# Substitutions in a minibinder against a Photobacterium Ig domain-containing protein

The binder covered a surface of β-strands and adjoining loops on a bacterial Ig domain-containing protein from Photobacterium. It was a helical minibinder of 71 residues. All structures and outcomes described here were computed, and remain predictions untested by experiment.

Target sequence: MKKSILGIMLGVAAFSGTAMADLKLDVTPQKNGAWVIVEKAGMPQEGVQVSLHGQSYTTAENGRVFVYSTGEAARSVTIKATDNEGNSTSTKAFIPSNRS

Starting binder sequence: SDNEVMAKKFRKWLKDNGYDTSKLDDLEFVNLVKSFRIAIANGDLGVSPDASEDAIFAAMAPAYKEFLANS

Structure prediction before any mutation:
Amino acid sequence: MKKSILGIMLGVAAFSGTAMADLKLDVTPQKNGAWVIVEKAGMPQEGVQVSLHGQSYTTAENGRVFVYSTGEAARSVTIKATDNEGNSTSTKAFIPSNRS
Amino acid sequence: SDNEVMAKKFRKWLKDNGYDTSKLDDLEFVNLVKSFRIAIANGDLGVSPDASEDAIFAAMAPAYKEFLANS
Repeated sequence: MKKSILGIMLGVAAFSGTAMADLKLDVTPQKNGAWVIVEKAGMPQEGVQVSLHGQSYTTAENGRVFVYSTGEAARSVTIKATDNEGNSTSTKAFIPSNRS
Repeated sequence: SDNEVMAKKFRKWLKDNGYDTSKLDDLEFVNLVKSFRIAIANGDLGVSPDASEDAIFAAMAPAYKEFLANS
């Protein structure tokens, strides 16, 4: 019955904020790793767990954290972020070699 | 930006050379080209930053293919 579905949909529409729960990663590579900025709906996210190479890091107040990756050759890596609300996302980045 | 211009040219070059360009959106392409240019300036990918555009794209292509495969 459409009336019941409409009522449920209105309640679900009121919770459309779940679409605003998506984490967005901005990655800036450099020689020994990358700066990662985690945002949700344009707002920096503190306390997000960001992982690379089995190591975990936690974003600061400004939503930023540096994650380390060192290697002889430029390489592709996967960076994953998970917050305490169960939201997660991943992205790939290309990290330059750690040559002097 | 120079990265946006180069990304559009690289996407076209990849298409013209038979590479799959459908797996990345425009922003992802720009970010990837930025990363490749950083790597080239760092002495990676075996090409001079002063080389011709075609030489730079040819050097980026193997890294692009590895990037798509590395999930």

Every substitution was made in the binder, and each variant was built on and compared with the best design so far.

## Round 1: Ser35 to Leu

Replacing Ser35 with Leu was predicted to weaken binding. The serine, in helix 2, had rested against target Phe94, and the variant could not be placed reliably on the target. Leucine often suits an aromatic neighbor, but may have been too bulky here.

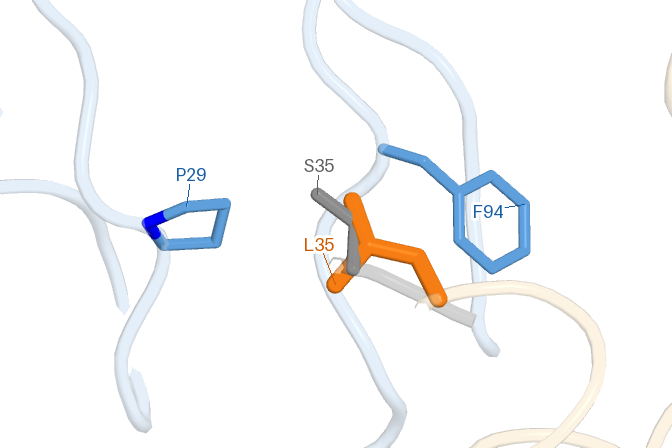
Ser35 to Leu beside target Pro29 and Phe94, with the old side chain gray, the new one orange and target residues blue. Throughout, dashed lines are the polar contacts of just the one model drawn; the text goes by what most predictions agree on, which may be fewer bonds.

## Round 2: Gly43 to His

Gly43 to His was expected to hurt. This loop glycine had only grazed target Arg99, and the variant had no dependable binding mode. The loop may have needed a backbone shape that glycine adopts more easily.

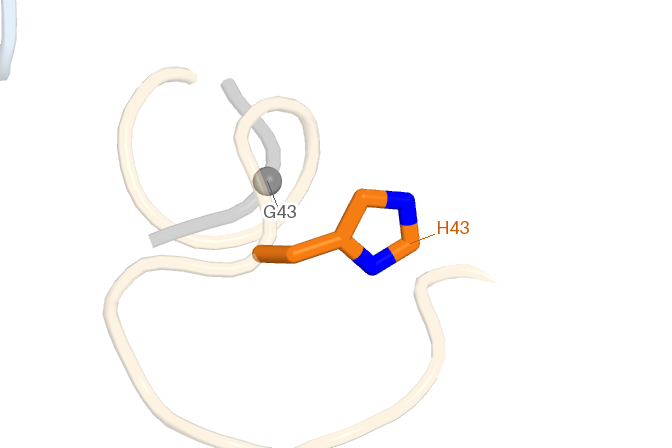
Gly43 to His, with no target residue near enough to be drawn.

## Round 3: Ala39 to Met and Ser71 to His

The calculation disfavored Ala39 to Met combined with Ser71 to His. Ala39, in helix 2, had nestled against target Phe94 and Pro96, while the terminal Ser71 had brushed target Thr78 and Lys92. The variant's placement was uncertain. Crowding by methionine was plausible, but the two effects could not be separated.

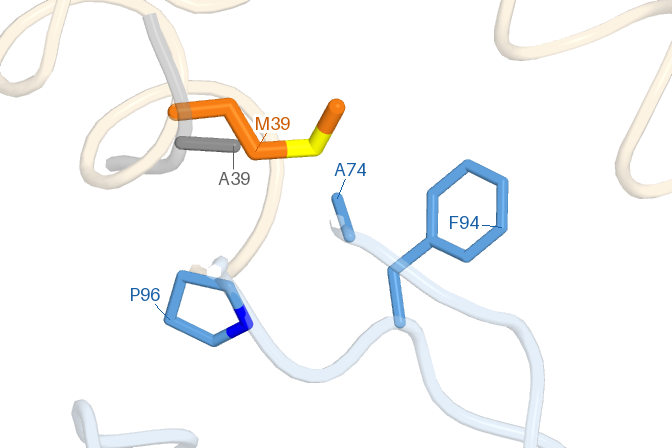
Ala39 to Met with target Ala74, Phe94 and Pro96.

## Round 4: Ser35 to Val and Ala63 to Tyr

With Ser35 changed to Val and Ala63 to Tyr, the design was predicted to bind worse. Both small residues had touched target Phe94, Ala63 doing so from helix 3. No convincing complex emerged, perhaps because one or both larger side chains crowded that ring.

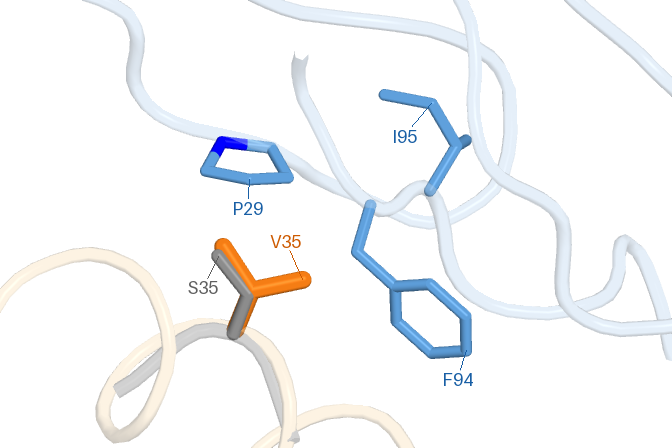
Ser35 to Val, overlaid on the earlier design's pose, with target Pro29, Phe94 and Ile95.

## Round 5: Ala39 to Tyr and Ala63 to Phe

Ala39 to Tyr together with Ala63 to Phe was expected to reduce affinity. Both alanines had lain against target Phe94, and the variant found no clear docking position. Aromatic rings can pack well together, but these sites probably lacked room for at least one of them.

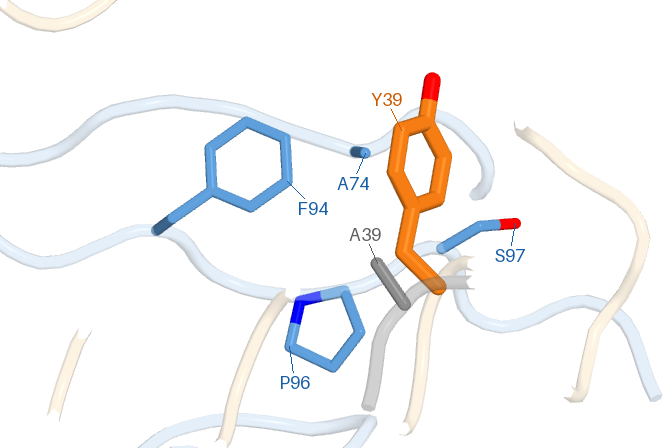
Ala39 to Tyr with target Ala74, Phe94, Pro96 and Ser97.

## Round 6: Asp44 to Glu

Asp44 to Glu was disfavored by the calculation. From its loop, the aspartate had touched target Ala74 and hydrogen-bonded to target Ser97, including its backbone. Glutamate kept the charge, yet the complex became uncertain, suggesting that the shorter reach mattered.

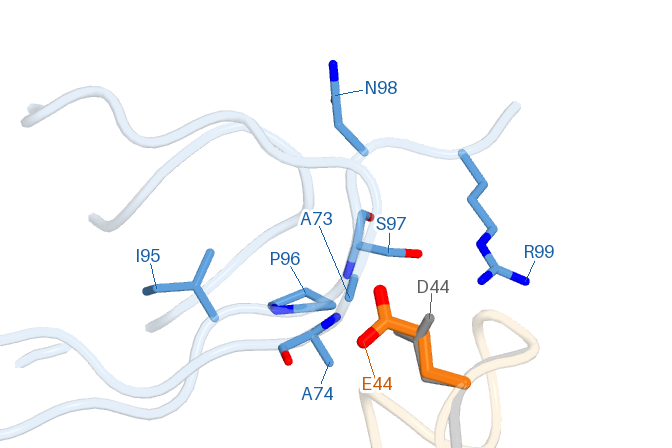
Asp44 to Glu, overlaid on the earlier design's pose, with nearby target residues including Ala74, Ser97 and Arg99.

## Round 7: Ser71 to Arg

The Ser71 to Arg variant was predicted to bind worse. Serine had made only glancing contact with target Thr78 and Lys92, and the variant lacked a trustworthy pose. Repulsion from that lysine was possible, although such sparse contacts explained little.

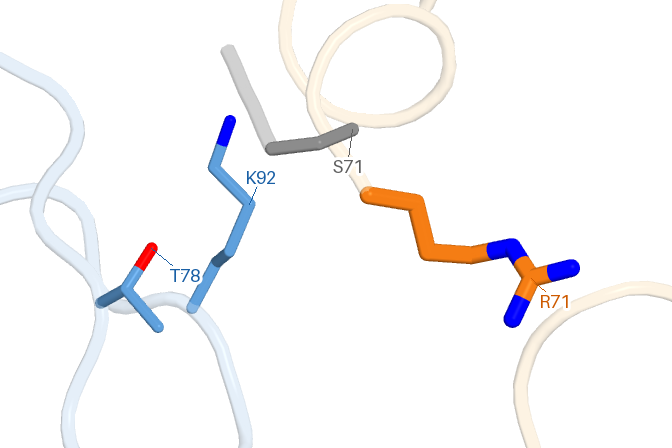
Ser71 to Arg with target Thr78 and Lys92.

## Round 8: Ala39 to Ile and Asp44 to Val

Pairing Ala39 to Ile with Asp44 to Val was expected to hurt. Isoleucine added bulk where alanine had met target Phe94 and Pro96, and valine removed the carboxylate next to target Ser97. Either could have accounted for the poorly defined complex.

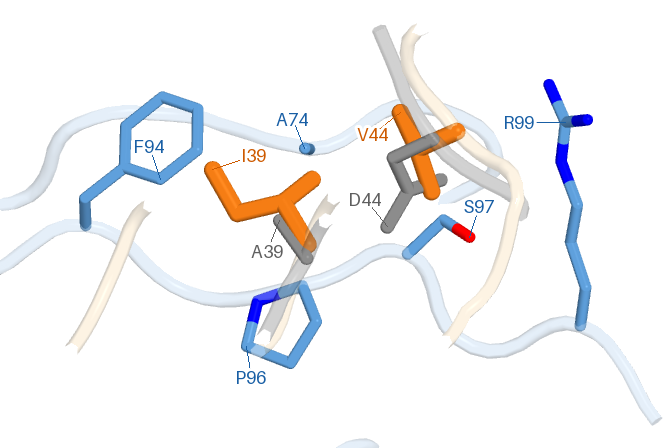
Asp44 to Val and Ala39 to Ile, overlaid on the earlier design's pose, with target Ala74, Phe94, Pro96, Ser97 and Arg99.

## Round 9: Phe36 to Met

Changing Phe36 to Met was expected to lower affinity. The helix 2 phenylalanine had leaned on target Phe94, and the variant could not be docked with confidence. A flexible chain was probably a poor replacement for a rigid ring.

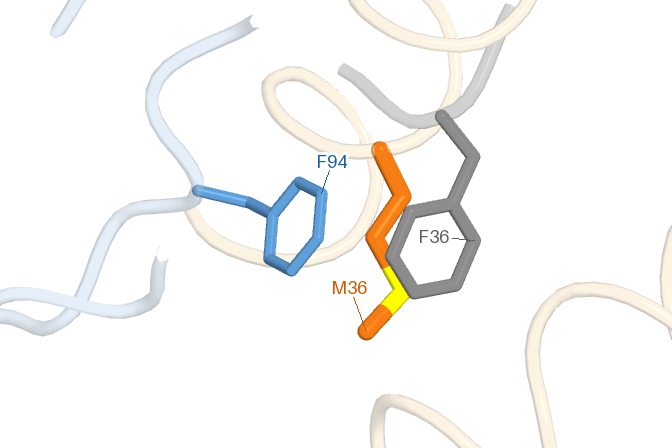
Phe36 to Met with target Phe94.

## Round 10: Leu68 to Lys

Leu68 to Lys was predicted to bind far better. Leu68, in helix 3, had scarcely reached target Lys92, and the new lysine made no lasting contact with the target.

The interface shifted elsewhere. Binder Leu27 and Glu28 gained contacts with target Lys24 and Thr91, respectively, and binder Asn31 hydrogen-bonded to the backbone of target Leu25. Binder Asn42 lost contact with target Lys31, and binder Phe67 lost its backbone hydrogen bond to target Lys92. The benefit thus appeared indirect, with no evident local cause. Lys68 was carried forward.

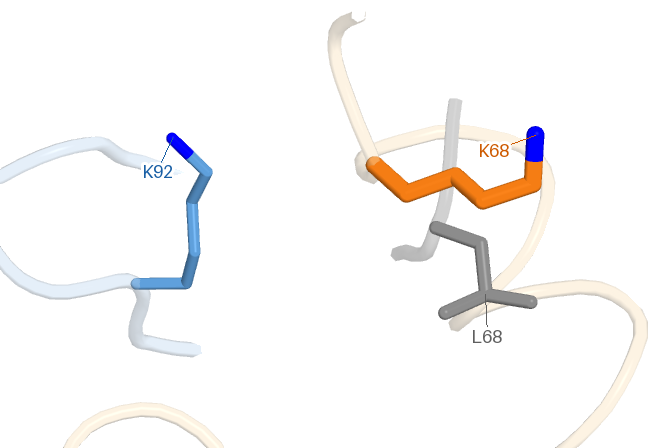
Leu68 to Lys with target Lys92.

## Round 11: Phe36 to Tyr

The calculation strongly favored Phe36 to Tyr. Both rings lay against target Phe94, and the added hydroxyl formed no evident hydrogen bond to the target. However, binder Leu32 now met target Lys92 and Ala93, and binder Ser35 reached target Pro29. Tyrosine may have reseated helix 2 while preserving the aromatic contact. It joined Lys68 in the best design so far.

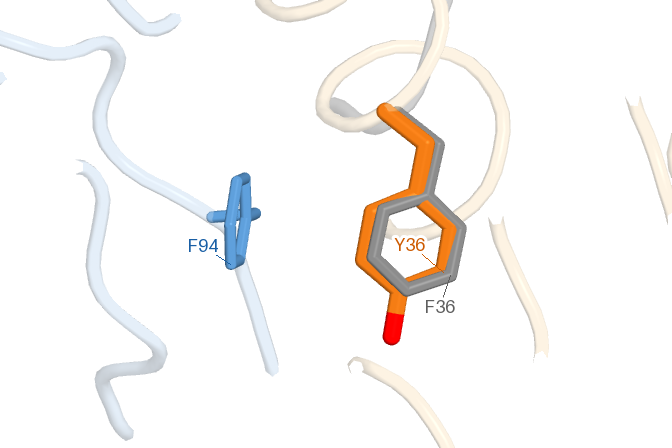
Phe36 to Tyr with target Phe94.

## Round 12: Tyr36 to Ile

Tyr36 to Ile was expected to reduce affinity sharply. With the ring that faced target Phe94 removed, no reliable complex was found. Like methionine earlier, isoleucine suggested that hydrophobicity without an aromatic ring was insufficient here.

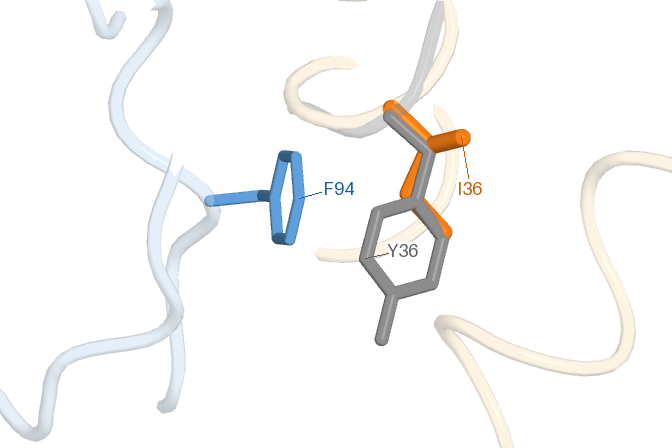
Tyr36 to Ile with target Phe94.

## Round 13: Phe67 to His

Phe67 to His was predicted to leave binding about the same. In helix 3, phenylalanine had covered target Ser76, Val77 and Lys92. Histidine kept these contacts, reached target Ala93, and hydrogen-bonded to target Ser76 and the backbone of target Val77. The new bonds may merely have offset the cost of removing water from a polar ring. The substitution was not kept in this round.

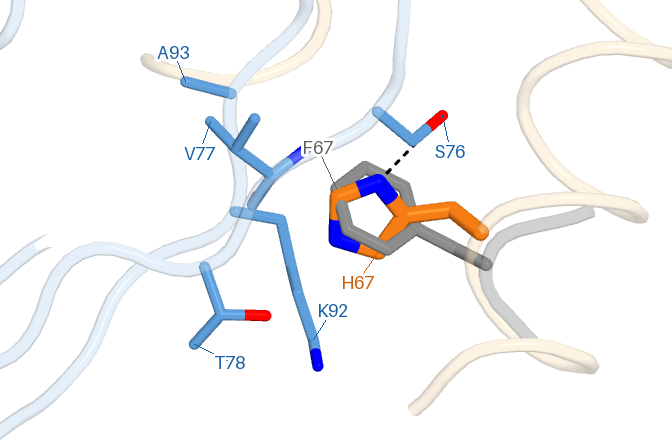
Phe67 to His with target Ser76, Val77, Thr78, Lys92 and Ala93.

## Round 14: Ser35 to Gly and Phe67 to His

Ser35 to Gly combined with Phe67 to His was expected to enhance affinity. Ser35 had touched target Pro29, Ala93 and Phe94 and hydrogen-bonded to the backbone of the last, whereas glycine only skimmed Pro29 and Phe94. His67 kept just the contact with target Lys92. Binder Ile38 gained packing against target Pro29 and Pro96, while binder Leu24 lost contact with target Lys92 and binder Glu66 lost its hydrogen bond to target Ser76.

Since His67 alone had been neutral, the gain probably came from Gly35, by itself or in concert with histidine. Removing the side chain may have let helix 2 settle differently, consistent with the setbacks in variants carrying Leu or Val there. Both substitutions were retained.

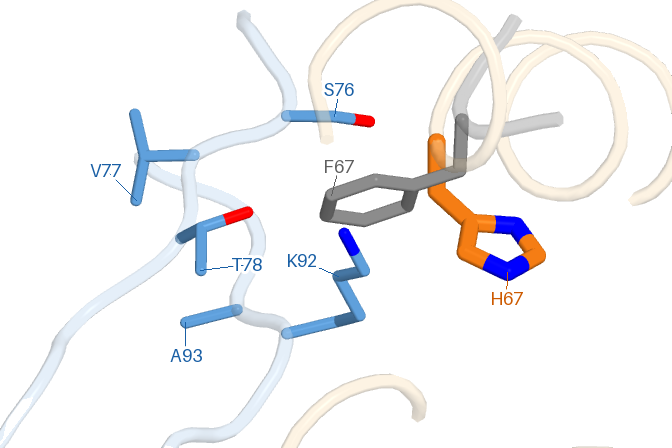
Phe67 to His with target Ser76, Val77, Thr78, Lys92 and Ala93.

## Round 15: Glu28 to Asn and Lys34 to Tyr

The design carrying Glu28 to Asn and Lys34 to Tyr, both in helix 2, was predicted to bind much worse. Asn28 preserved the contact with target Thr91 and added a hydrogen bond to it. Lys34 had formed a salt bridge with target Asp26 and hydrogen bonds to target Thr28 and the backbone of target Val27. Tyrosine merely rested on target Thr28 and Pro29. Losing the polar network was the likelier cause, although neither substitution was tried alone.

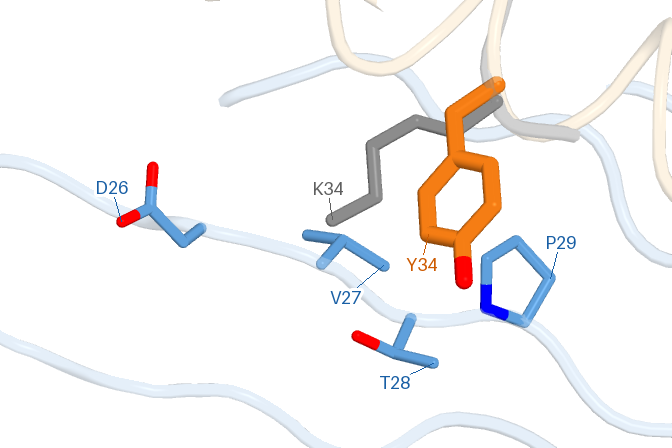
Lys34 to Tyr with target Asp26, Val27, Thr28 and Pro29.

## Round 16: Ser71 to Asp

Ser71 to Asp was expected to neither help nor hurt appreciably. Aspartate turned a marginal contact with target Lys92 into a salt bridge. Such a pair at a probably mobile, water-exposed chain end may contribute little, and Ser71 was kept.

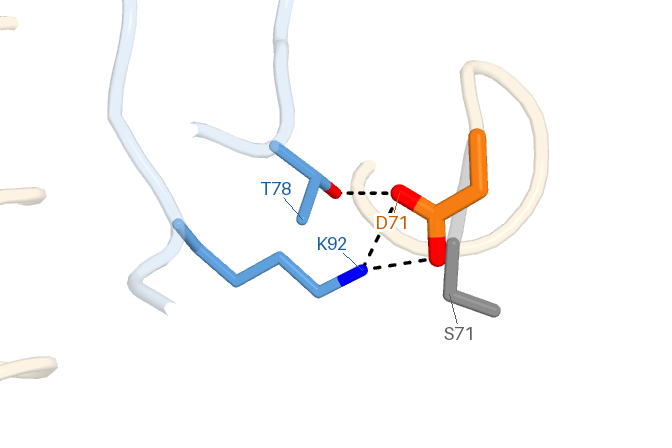
Ser71 to Asp with target Thr78 and Lys92.

## Round 17: Ala39 to Ile

Ala39 to Ile was strongly disfavored by the calculation. Alanine had fitted against target Phe94 and Pro96, whereas the variant had no credible pose. Every variant that enlarged this residue had fared worse, pointing to a space with room for little more than a methyl group.

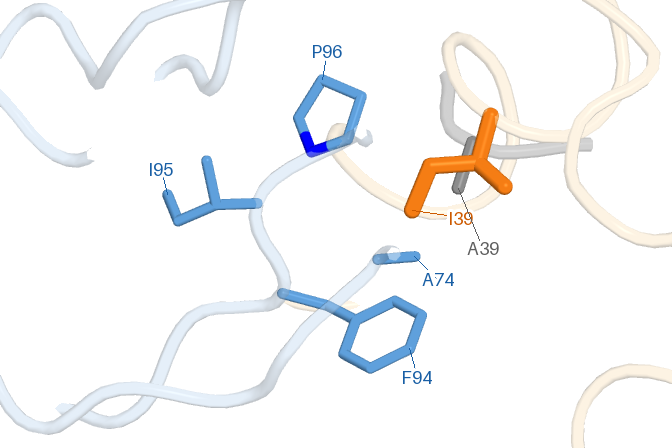
Ala39 to Ile with target Ala74, Phe94, Ile95 and Pro96.

## The resulting design

The best design overall came from round 14 and carried Ser35 to Gly, Phe36 to Tyr, Phe67 to His and Leu68 to Lys. It was predicted to bind far better than the starting design, with a confidently modelled interface.

Final binder sequence: SDNEVMAKKFRKWLKDNGYDTSKLDDLEFVNLVKGYRIAIANGDLGVSPDASEDAIFAAMAPAYKEHKANS

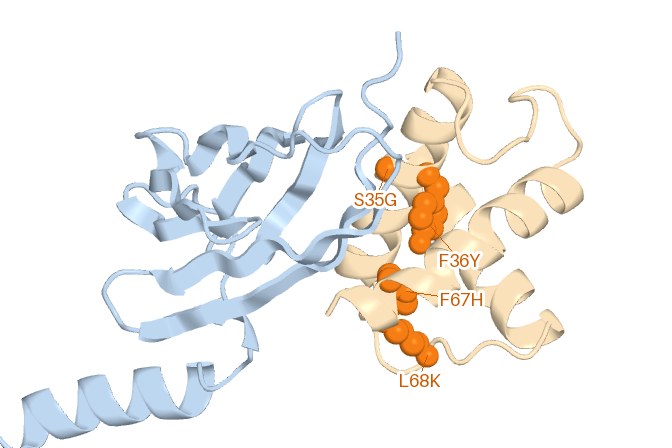
The whole final complex, with the target pale blue, the binder pale orange and side chains that differ from the start shown as orange spheres.

## What this target wants from a binder

The predictions favored a close fit around target Phe94 and Pro96. This meant an aromatic residue at binder position 36, preferably tyrosine, with glycine at 35 and alanine at 39. Binder Leu32, Ile38, Leu45 and Ala63 completed the nonpolar surface, although Ala63 was varied only in pairs.

Polar contacts flanked this patch. On one side, binder Lys34 paired with target Asp26, and binder Asn31 hydrogen-bonded to the same strand. On the other, binder Asn42 and Asp44 engaged target Ser97, with Asp44 also forming a salt bridge to target Arg99. Lysine was favored over leucine at binder position 68 despite making no steady contact, and position 67 accepted either Phe or His.

The calculations argued against added bulk near target Phe94, nonaromatic residues at binder position 36, and replacing binder Gly43, Asp44 or, probably, Lys34. Arginine at binder position 71 was also disfavored, while extra polar bonds at 67 or 71 brought no predicted gain on their own.